User: The target is a plasmid stabilization protein from unclassified Candidatus Melainabacteria.

Target sequence: MYQLNLLESPRKFLKKLSDKKLLLNLCHKIEELKYNPFPVGSKKLKDNLGYRLRTGDYRILYAVDKTIQIIEIYKIGHRRDVYR

Starting antibody Fv, numbered sequentially along each chain: VH: QVQLVQSGAEVKKPGASVKVSCKASGYTFTRYAINWVRQAPGQGLEWMGLIYPPSGTTNYAQKLQGRVTMTTDTSTSTAYMELRSLRSDDTAVYYCARSLGLLGFDYWGQGTLVTVSS VL: DIQMTQSPSSLSASVGDRVTITCKASQNVSWSFGWYQQKPGKAPKRLIYSFGLSSSGVPSRFSGSGSGTEFTLTISNLQPEDFATYYCQQDYNGRYTFGQGTKLEIK

Computed backbone of the complex, before any changes:
Amino acid sequence: MYQLNLLESPRKFLKKLSDKKLLLNLCHKIEELKYNPFPVGSKKLKDNLGYRLRTGDYRILYAVDKTIQIIEIYKIGHRRDVYR
Amino acid sequence: QVQLVQSGAEVKKPGASVKVSCKASGYTFTRYAINWVRQAPGQGLEWMGLIYPPSGTTNYAQKLQGRVTMTTDTSTSTAYMELRSLRSDDTAVYYCARSLGLLGFDYWGQGTLVTVSS
Amino acid sequence: DIQMTQSPSSLSASVGDRVTITCKASQNVSWSFGWYQQKPGKAPKRLIYSFGLSSSGVPSRFSGSGSGTEFTLTISNLQPEDFATYYCQQDYNGRYTFGQGTKLEIK
Repeated sequence: MYQLNLLESPRKFLKKLSDKKLLLNLCHKIEELKYNPFPVGSKKLKDNLGYRLRTGDYRILYAVDKTIQIIEIYKIGHRRDVYR
Repeated sequence: QVQLVQSGAEVKKPGASVKVSCKASGYTFTRYAINWVRQAPGQGLEWMGLIYPPSGTTNYAQKLQGRVTMTTDTSTSTAYMELRSLRSDDTAVYYCARSLGLLGFDYWGQGTLVTVSS
Repeated sequence: DIQMTQSPSSLSASVGDRVTITCKASQNVSWSFGWYQQKPGKAPKRLIYSFGLSSSGVPSRFSGSGSGTEFTLTISNLQPEDFATYYCQQDYNGRYTFGQGTKLEIK
């Protein structure tokens, strides 16, 4: 089981989120990563940016350290905004 | 509506085992972990461990390693906690609670009193 | 395991008062904390979860704050129904621990 580290940007995103159904869906996707860091809907990103996990129009960007079994979620956002 | 309904009170002798059930309804059982928390009379809450139904992954409190087993039956949406080699200081109310990481324990069972006496 | 130490262990207050309960973690738990209320004979109820968010139906007079190793629950304008025992909880490493509890009694 991986330990989850949620960085400040995704924490603020989740805290501001008024849509309770979306919040719950994002939290379910995040929970799955602890048990399987590469679920269906995951994709490796270029330039050592880690991985993304999609749910609807939203993306969860994360890094995986298999050695110390940590998942670091560094960005959550709408697909139009999350990649900059 | 989310509901967790636990099995009835039990009286056990030292050295015996107890198995408490927690039947879930009103949500997708395989999307949440089930936690077990006990509370001795007049005492605080003690987390015992969790099970994640999709994978069967368990994580137990260090002091209970070797004495506790948590299982699920996904066809009946039921979680089980078995505590072995009971002692008088295992007398407590045992709760199940569902969790999703970051959201804590949002729904709890009603509690099951287990009394261990000679 | 991460130890959670609450203070005070008990507290007397009057209806209308403002009280603060503090919880210290033995190591940094980041934003991974919660607060629970328990009344005698009842299961605990979640009040505050990670990031200081309030559960549905929890009055706005309950607020949680803090990060790292120190977290507070503040209850403003105490009501008769608020007299209960309060527990902090960490969930940082998938091995949950609770504080020992704070009993809030009517003065």

Expert: Every structure and binding effect discussed here is computed, not measured.

User: Is binding impaired by light-chain Ser30Asp?

Expert: Yes, it is predicted to be impaired. Ser30, in CDR-L1, has no stable contact with the target. Aspartate could pair with target Arg11 but only grazes it, and light-chain Leu53 loses its contact with target Lys15. The added charge seems to earn little, and the starting design remains the baseline.

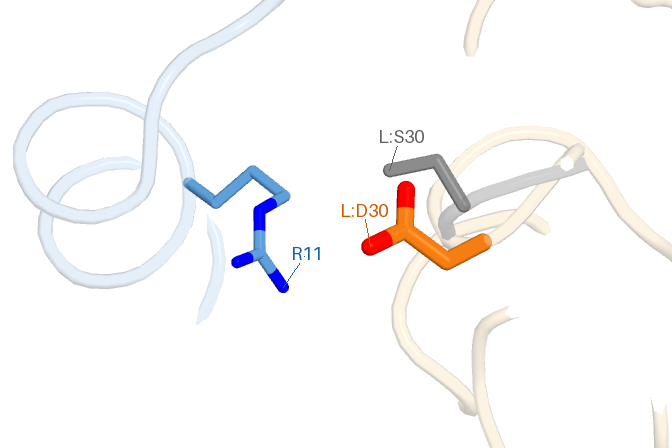
Light-chain Ser30Asp near target Arg11, with the old side chain gray, the new one orange and target residues blue. Only one of the repeated predictions is pictured each time, with dashes for its possible hydrogen bonds; some don't hold up in repeat predictions, and the text doesn't count them.

User: Gain, loss or no change from heavy-chain Leu103Glu?

Expert: A large predicted loss. Leu103, in CDR-H3, rests against target Cys27. The glutamate variant cannot be placed confidently on the target, so its contacts are unknown. A charge is probably costly on this nonpolar patch. Leucine stays.

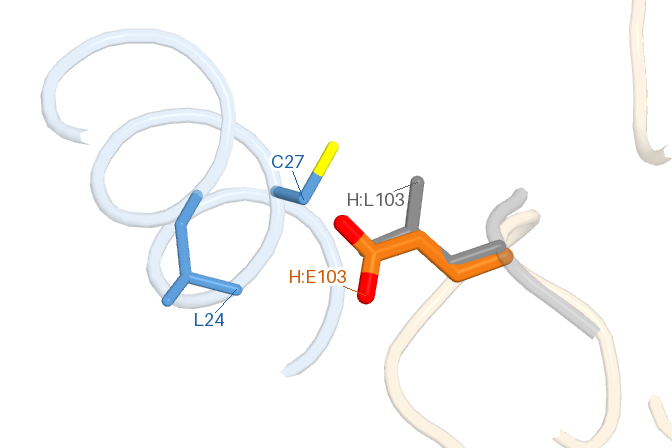
Heavy-chain Leu103Glu laid onto the earlier design's pose, with target Leu24 and Cys27.

User: How would binding shift if the binder took on heavy-chain Ala33Thr?

Expert: It would probably strengthen. Ala33, in CDR-H1, makes no lasting contact, whereas threonine hydrogen-bonds to target Glu31 and Tyr35. Heavy-chain Tyr32 gives up its hydrogen bond to target His28. A slightly larger side chain that reaches the target helix seems to help, and this variant becomes the baseline.

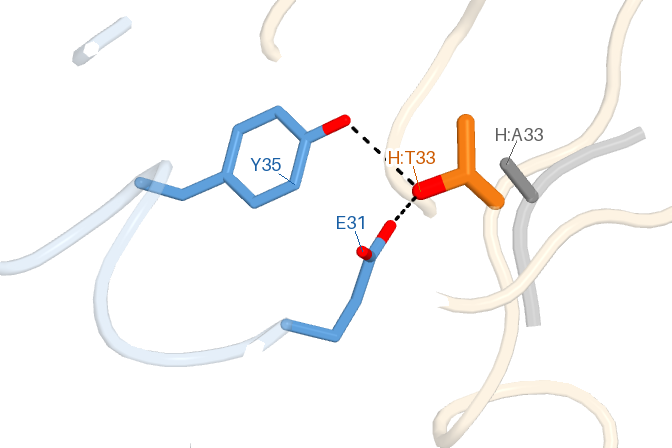
Heavy-chain Ala33Thr with target Glu31 and Tyr35.

User: Can you tell me how binding shifts, if at all, with light-chain Tyr92Ile?

Expert: It hardly shifts in the prediction. In the baseline, this CDR-L3 tyrosine lies against target Gln3 and hydrogen-bonds to it. Isoleucine does neither, but light-chain Asn93 picks up a hydrogen bond to Gln3 and heavy-chain Tyr32 regains its bond to target His28, which may compensate. The baseline keeps tyrosine.

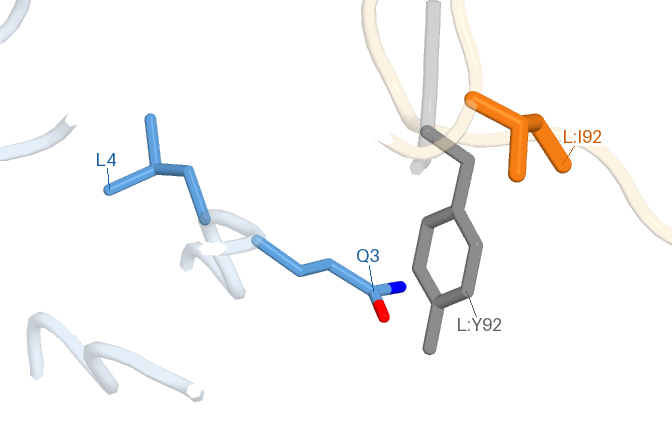
Light-chain Tyr92Ile with target Gln3 and Leu4.

User: Does heavy-chain Gly101Phe impair binding?

Expert: Not at all; predicted binding is enhanced. Gly101, in CDR-H3, offers only a backbone hydrogen bond to target Glu31. Phenylalanine keeps that bond and settles against target Leu4, Leu6, Cys27, Ile30 and Glu31. Neighboring heavy-chain Leu102 trades target Leu6 and Ile30 for Leu14. The ring appears to fill a largely hydrophobic pocket between the target's strand and helix. The baseline now carries Ala33Thr/Gly101Phe.

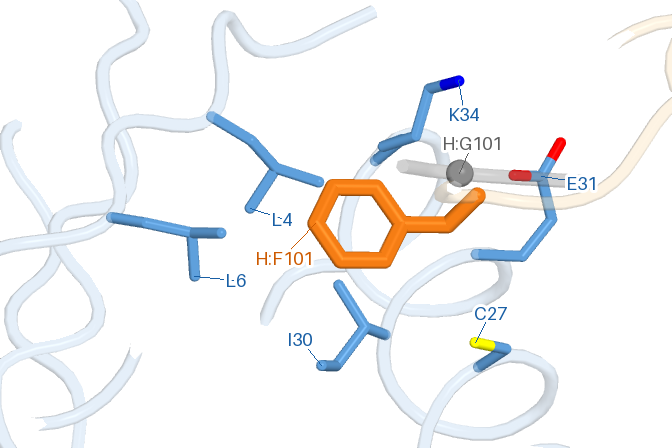
Heavy-chain Gly101Phe with target Leu4, Leu6, Cys27, Ile30, Glu31 and Lys34.

User: Gain, loss or no change from heavy-chain Arg31Lys?

Expert: No real change is predicted. Both residues at this CDR-H1 position lean on target His28 and hydrogen-bond to it through the backbone, so the swap leaves the interaction intact. Arginine stays.

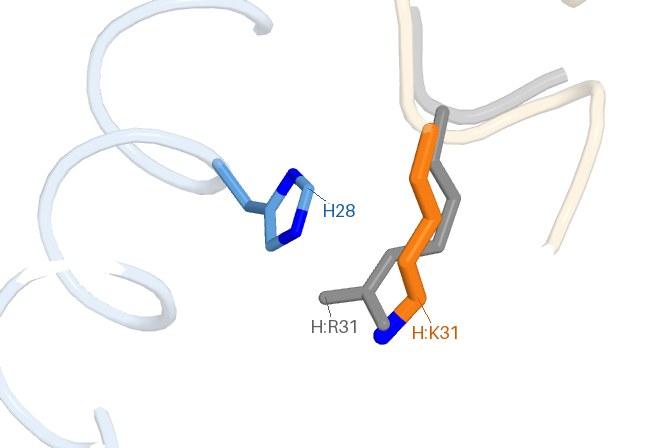
Heavy-chain Arg31Lys with target His28.

User: How would binding shift with heavy-chain Leu103Met?

Expert: It would probably not shift. Methionine touches target Leu23 in place of Cys27, and light-chain Tyr92 loses its hydrogen bond to target Gln3. One hydrophobic contact seems to stand in for another, and the baseline is unchanged.

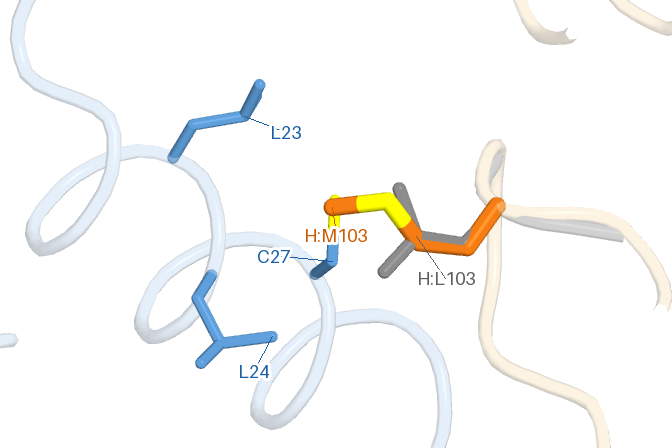
Heavy-chain Leu103Met with target Leu23, Leu24 and Cys27.

User: Could you tell me whether binding shifts with light-chain Tyr96Glu?

Expert: It is not expected to shift. Tyr96, in CDR-L3, only brushes target Lys34, and glutamate forms no steady contact despite its complementary charge. Heavy-chain Leu50 gains a contact with target Met1, while heavy-chain Leu103 loses target Cys27. Position 96 looks peripheral, and tyrosine stays.

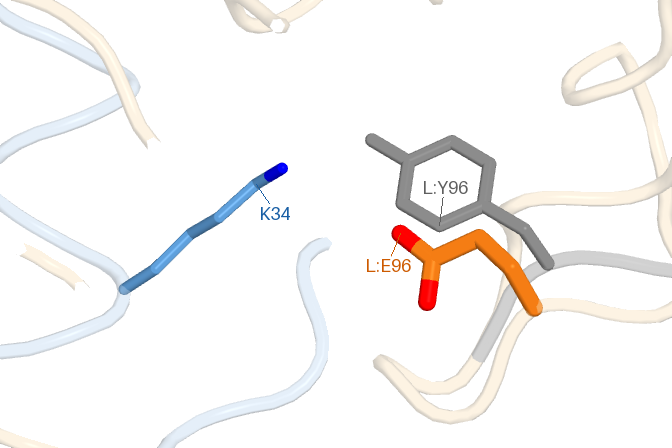
Light-chain Tyr96Glu near target Lys34.

User: Is binding impaired by heavy-chain Phe101Arg?

Expert: Yes, severely, according to the prediction. Arginine keeps the backbone bond to target Glu31, but of the residues surrounding the ring it packs against only Leu4. Heavy-chain Leu102 moves from target Leu14 back to Ile30, heavy-chain Tyr32 regains its bond to target His28, and light-chain Tyr92 loses its bond to target Gln3. The likely cause is lost packing together with a charge at a hydrophobic pocket. Phenylalanine stays.

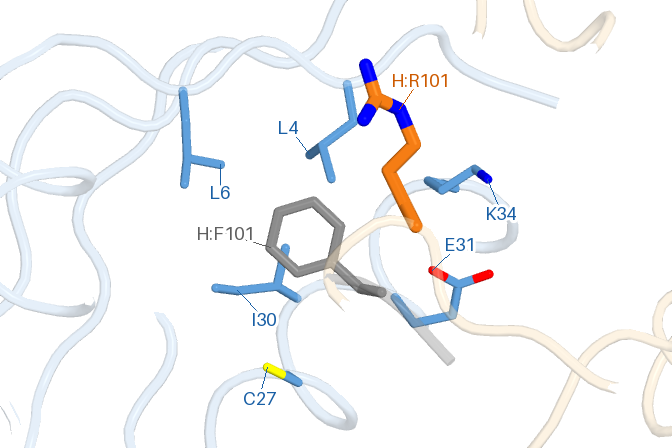
Heavy-chain Phe101Arg with target Leu4, Leu6, Cys27, Ile30, Glu31 and Lys34.

User: Gain, loss or no change from heavy-chain Tyr32Pro?

Expert: A predicted loss. This CDR-H1 tyrosine lies against target His28. Proline loses that contact, and the backbone hydrogen bond from heavy-chain Arg31 to His28 goes too. Removing the aromatic ring probably loosens the loop's hold, and proline may also bend the backbone. The baseline stands.

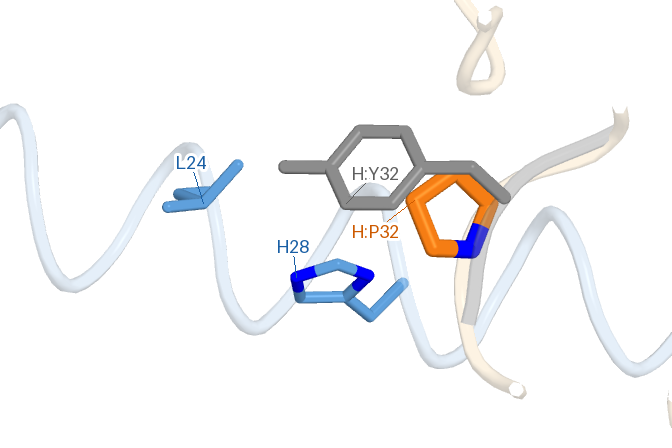
Heavy-chain Tyr32Pro with target Leu24 and His28.

User: What would happen to binding if the binder took on heavy-chain Leu103Phe?

Expert: It would probably stay about the same. Phenylalanine keeps target Cys27 and adds Leu23 and Leu24, yet the broader contact brings no clear benefit. Across the variants here, nonpolar character seems to matter more than size. Leucine is retained.

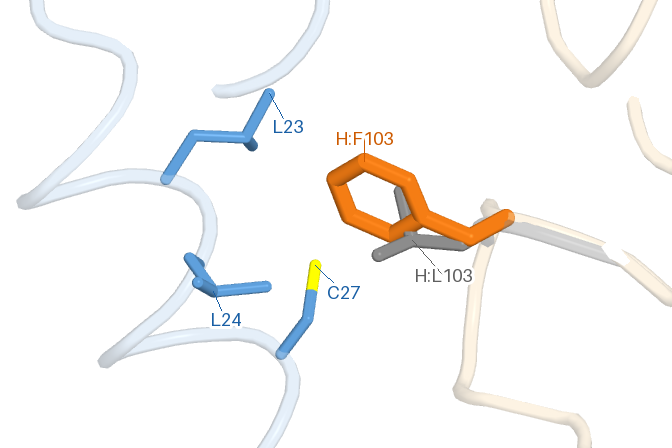
Heavy-chain Leu103Phe with target Leu23, Leu24 and Cys27.

User: Can you say how binding shifts, if at all, with heavy-chain Tyr32Arg?

Expert: It shifts downward in the prediction. Arginine leaves target His28 and only skims Leu24. Heavy-chain Leu103 also loses target Cys27, and light-chain Tyr92 its bond to target Gln3. Both replacements for Tyr32 give up the packing against His28, which suggests that this contact matters. Tyrosine stays.

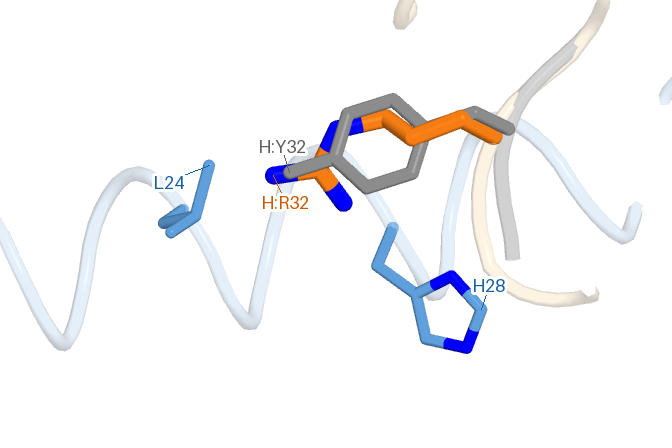
Heavy-chain Tyr32Arg with target Leu24 and His28.

User: Does binding suffer with heavy-chain Arg31Ser?

Expert: No, it is predicted to be preserved. The short serine no longer rests on target His28 but keeps the backbone hydrogen bond to it. Since lysine is also tolerated, neither side-chain length nor charge seems important here. The baseline keeps arginine.

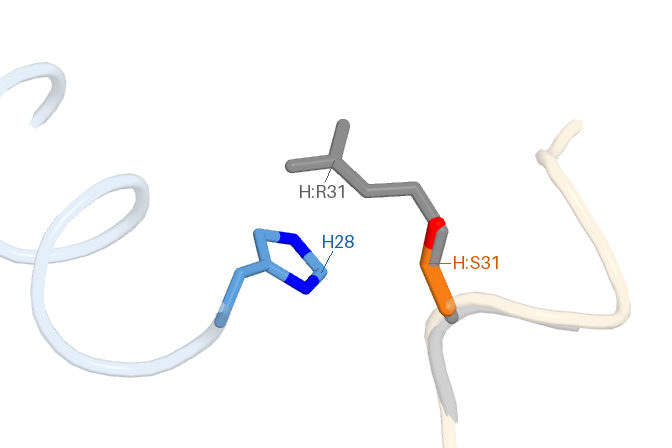
Heavy-chain Arg31Ser with target His28.

User: Gain, loss or no change from heavy-chain Leu100Phe?

Expert: A large loss is predicted. Leu100, in CDR-H3, sits against target Cys27, His28 and Glu31. Phenylalanine keeps these and adds Leu24, while heavy-chain Leu102 loses target Leu14. The contacts alone do not explain so large a drop; the ring may be too bulky to let the loop seat well. Leucine stays.

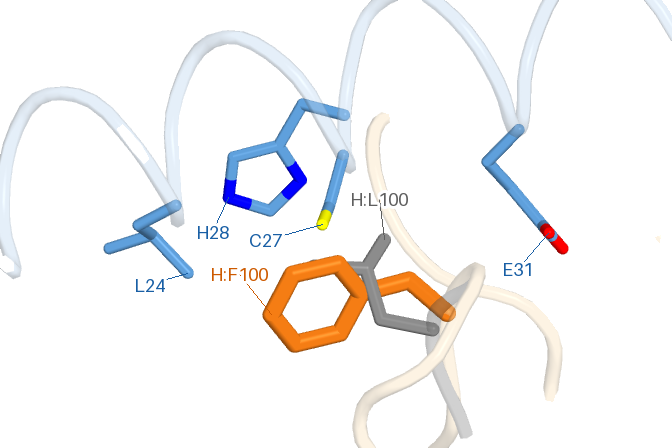
Heavy-chain Leu100Phe with target Leu24, Cys27, His28 and Glu31.

User: How would binding respond to heavy-chain Thr33Pro?

Expert: It would probably not shift. Proline gives up the hydrogen bonds to target Glu31 and Tyr35 and packs against Glu31 instead. Heavy-chain Tyr32 regains its bond to target His28, while light-chain Tyr92 loses its bond to target Gln3. Threonine's hydrogen bonds therefore seem replaceable, and what the two residues share is a compact shape that reaches Glu31. Threonine stays.

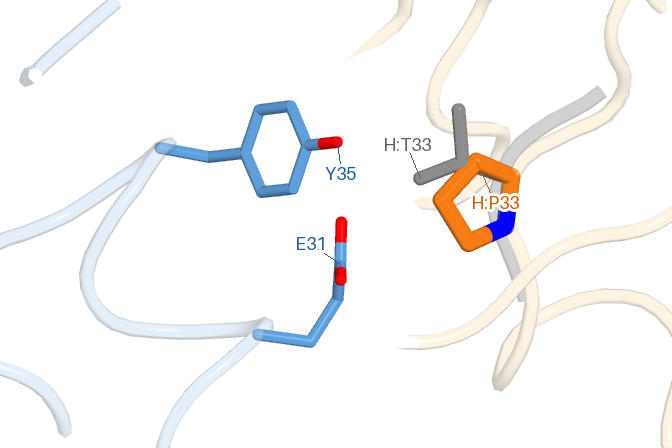
Heavy-chain Thr33Pro with target Glu31 and Tyr35.

User: Could you tell me how binding shifts, if at all, with heavy-chain Leu102Gly?

Expert: It barely shifts in the prediction, although glycine gives up this CDR-H3 leucine's contacts with target Leu14 and Cys27. In the light chain, Phe51 gains target Leu6 and Leu53 gains target Lys20, while Tyr92 loses its bond to target Gln3. The new contacts may offset the missing side chain. The baseline keeps leucine.

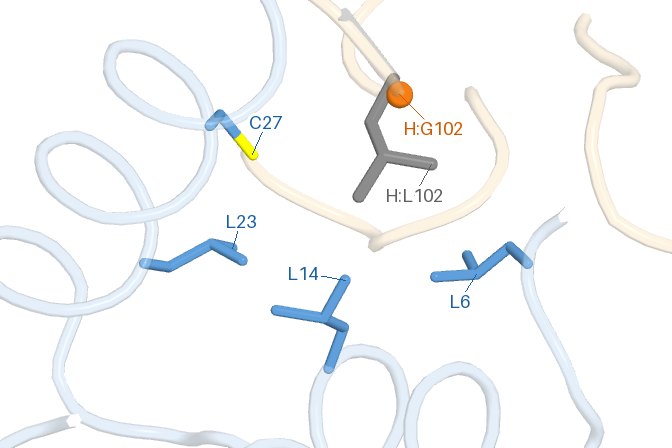
Heavy-chain Leu102Gly with target Leu6, Leu14, Leu23 and Cys27.

User: Is binding impaired by heavy-chain Thr57Leu?

Expert: No, predicted binding is preserved. Threonine and leucine both rest on target Tyr35 from CDR-H2, so the greasier side chain finds no new partner. Light-chain Tyr92 again loses its bond to target Gln3, with no evident cost. Threonine stays.

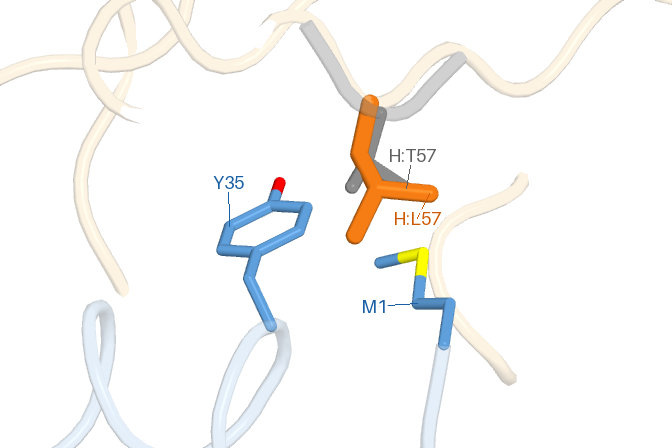
Heavy-chain Thr57Leu with target Met1 and Tyr35.

User: Which design is best overall?

Expert: The one with heavy-chain Ala33Thr/Gly101Phe and an unchanged light chain. Its modelled interface is confident, and it is predicted to bind far better than the starting design.

Its sequence: VH: QVQLVQSGAEVKKPGASVKVSCKASGYTFTRYTINWVRQAPGQGLEWMGLIYPPSGTTNYAQKLQGRVTMTTDTSTSTAYMELRSLRSDDTAVYYCARSLFLLGFDYWGQGTLVTVSS VL: DIQMTQSPSSLSASVGDRVTITCKASQNVSWSFGWYQQKPGKAPKRLIYSFGLSSSGVPSRFSGSGSGTEFTLTISNLQPEDFATYYCQQDYNGRYTFGQGTKLEIK

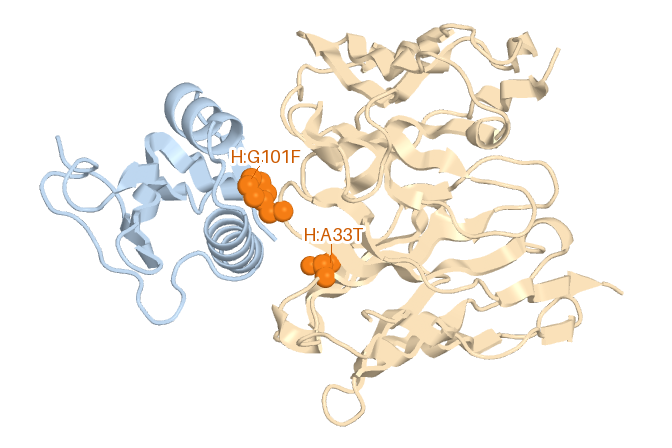
The whole final complex, with the target pale blue, the binder pale orange and the side chains that differ from the start as orange spheres.

User: What does this target want from a binder?

Expert: The predictions favor a hydrophobic CDR-H3 against the target helix that carries Cys27, His28 and Glu31. Heavy-chain position 101 does best with phenylalanine, filling the pocket lined by target Leu4, Leu6, Cys27 and Ile30 while its backbone bonds to Glu31. Heavy-chain 100 favors leucine, and 103 accepts leucine, methionine or phenylalanine. In CDR-H1, they favor tyrosine at 32 against target His28 and a compact threonine or proline at 33 beside target Glu31.

Heavy-chain 31, 57 and 102 and light-chain 92 and 96 tolerate the substitutions tried, without gaining from them. Light-chain Trp31 and Phe51 sit against the target around Arg11, but their importance is untested.

The predictions argue most strongly against arginine at heavy-chain 101, glutamate at 103 and phenylalanine at 100. They also disfavor proline or arginine at heavy-chain 32 and aspartate at light-chain 30. Additional contacts are not enough on their own: extra bulk appears to pay off where there is an unfilled space that suits its chemistry.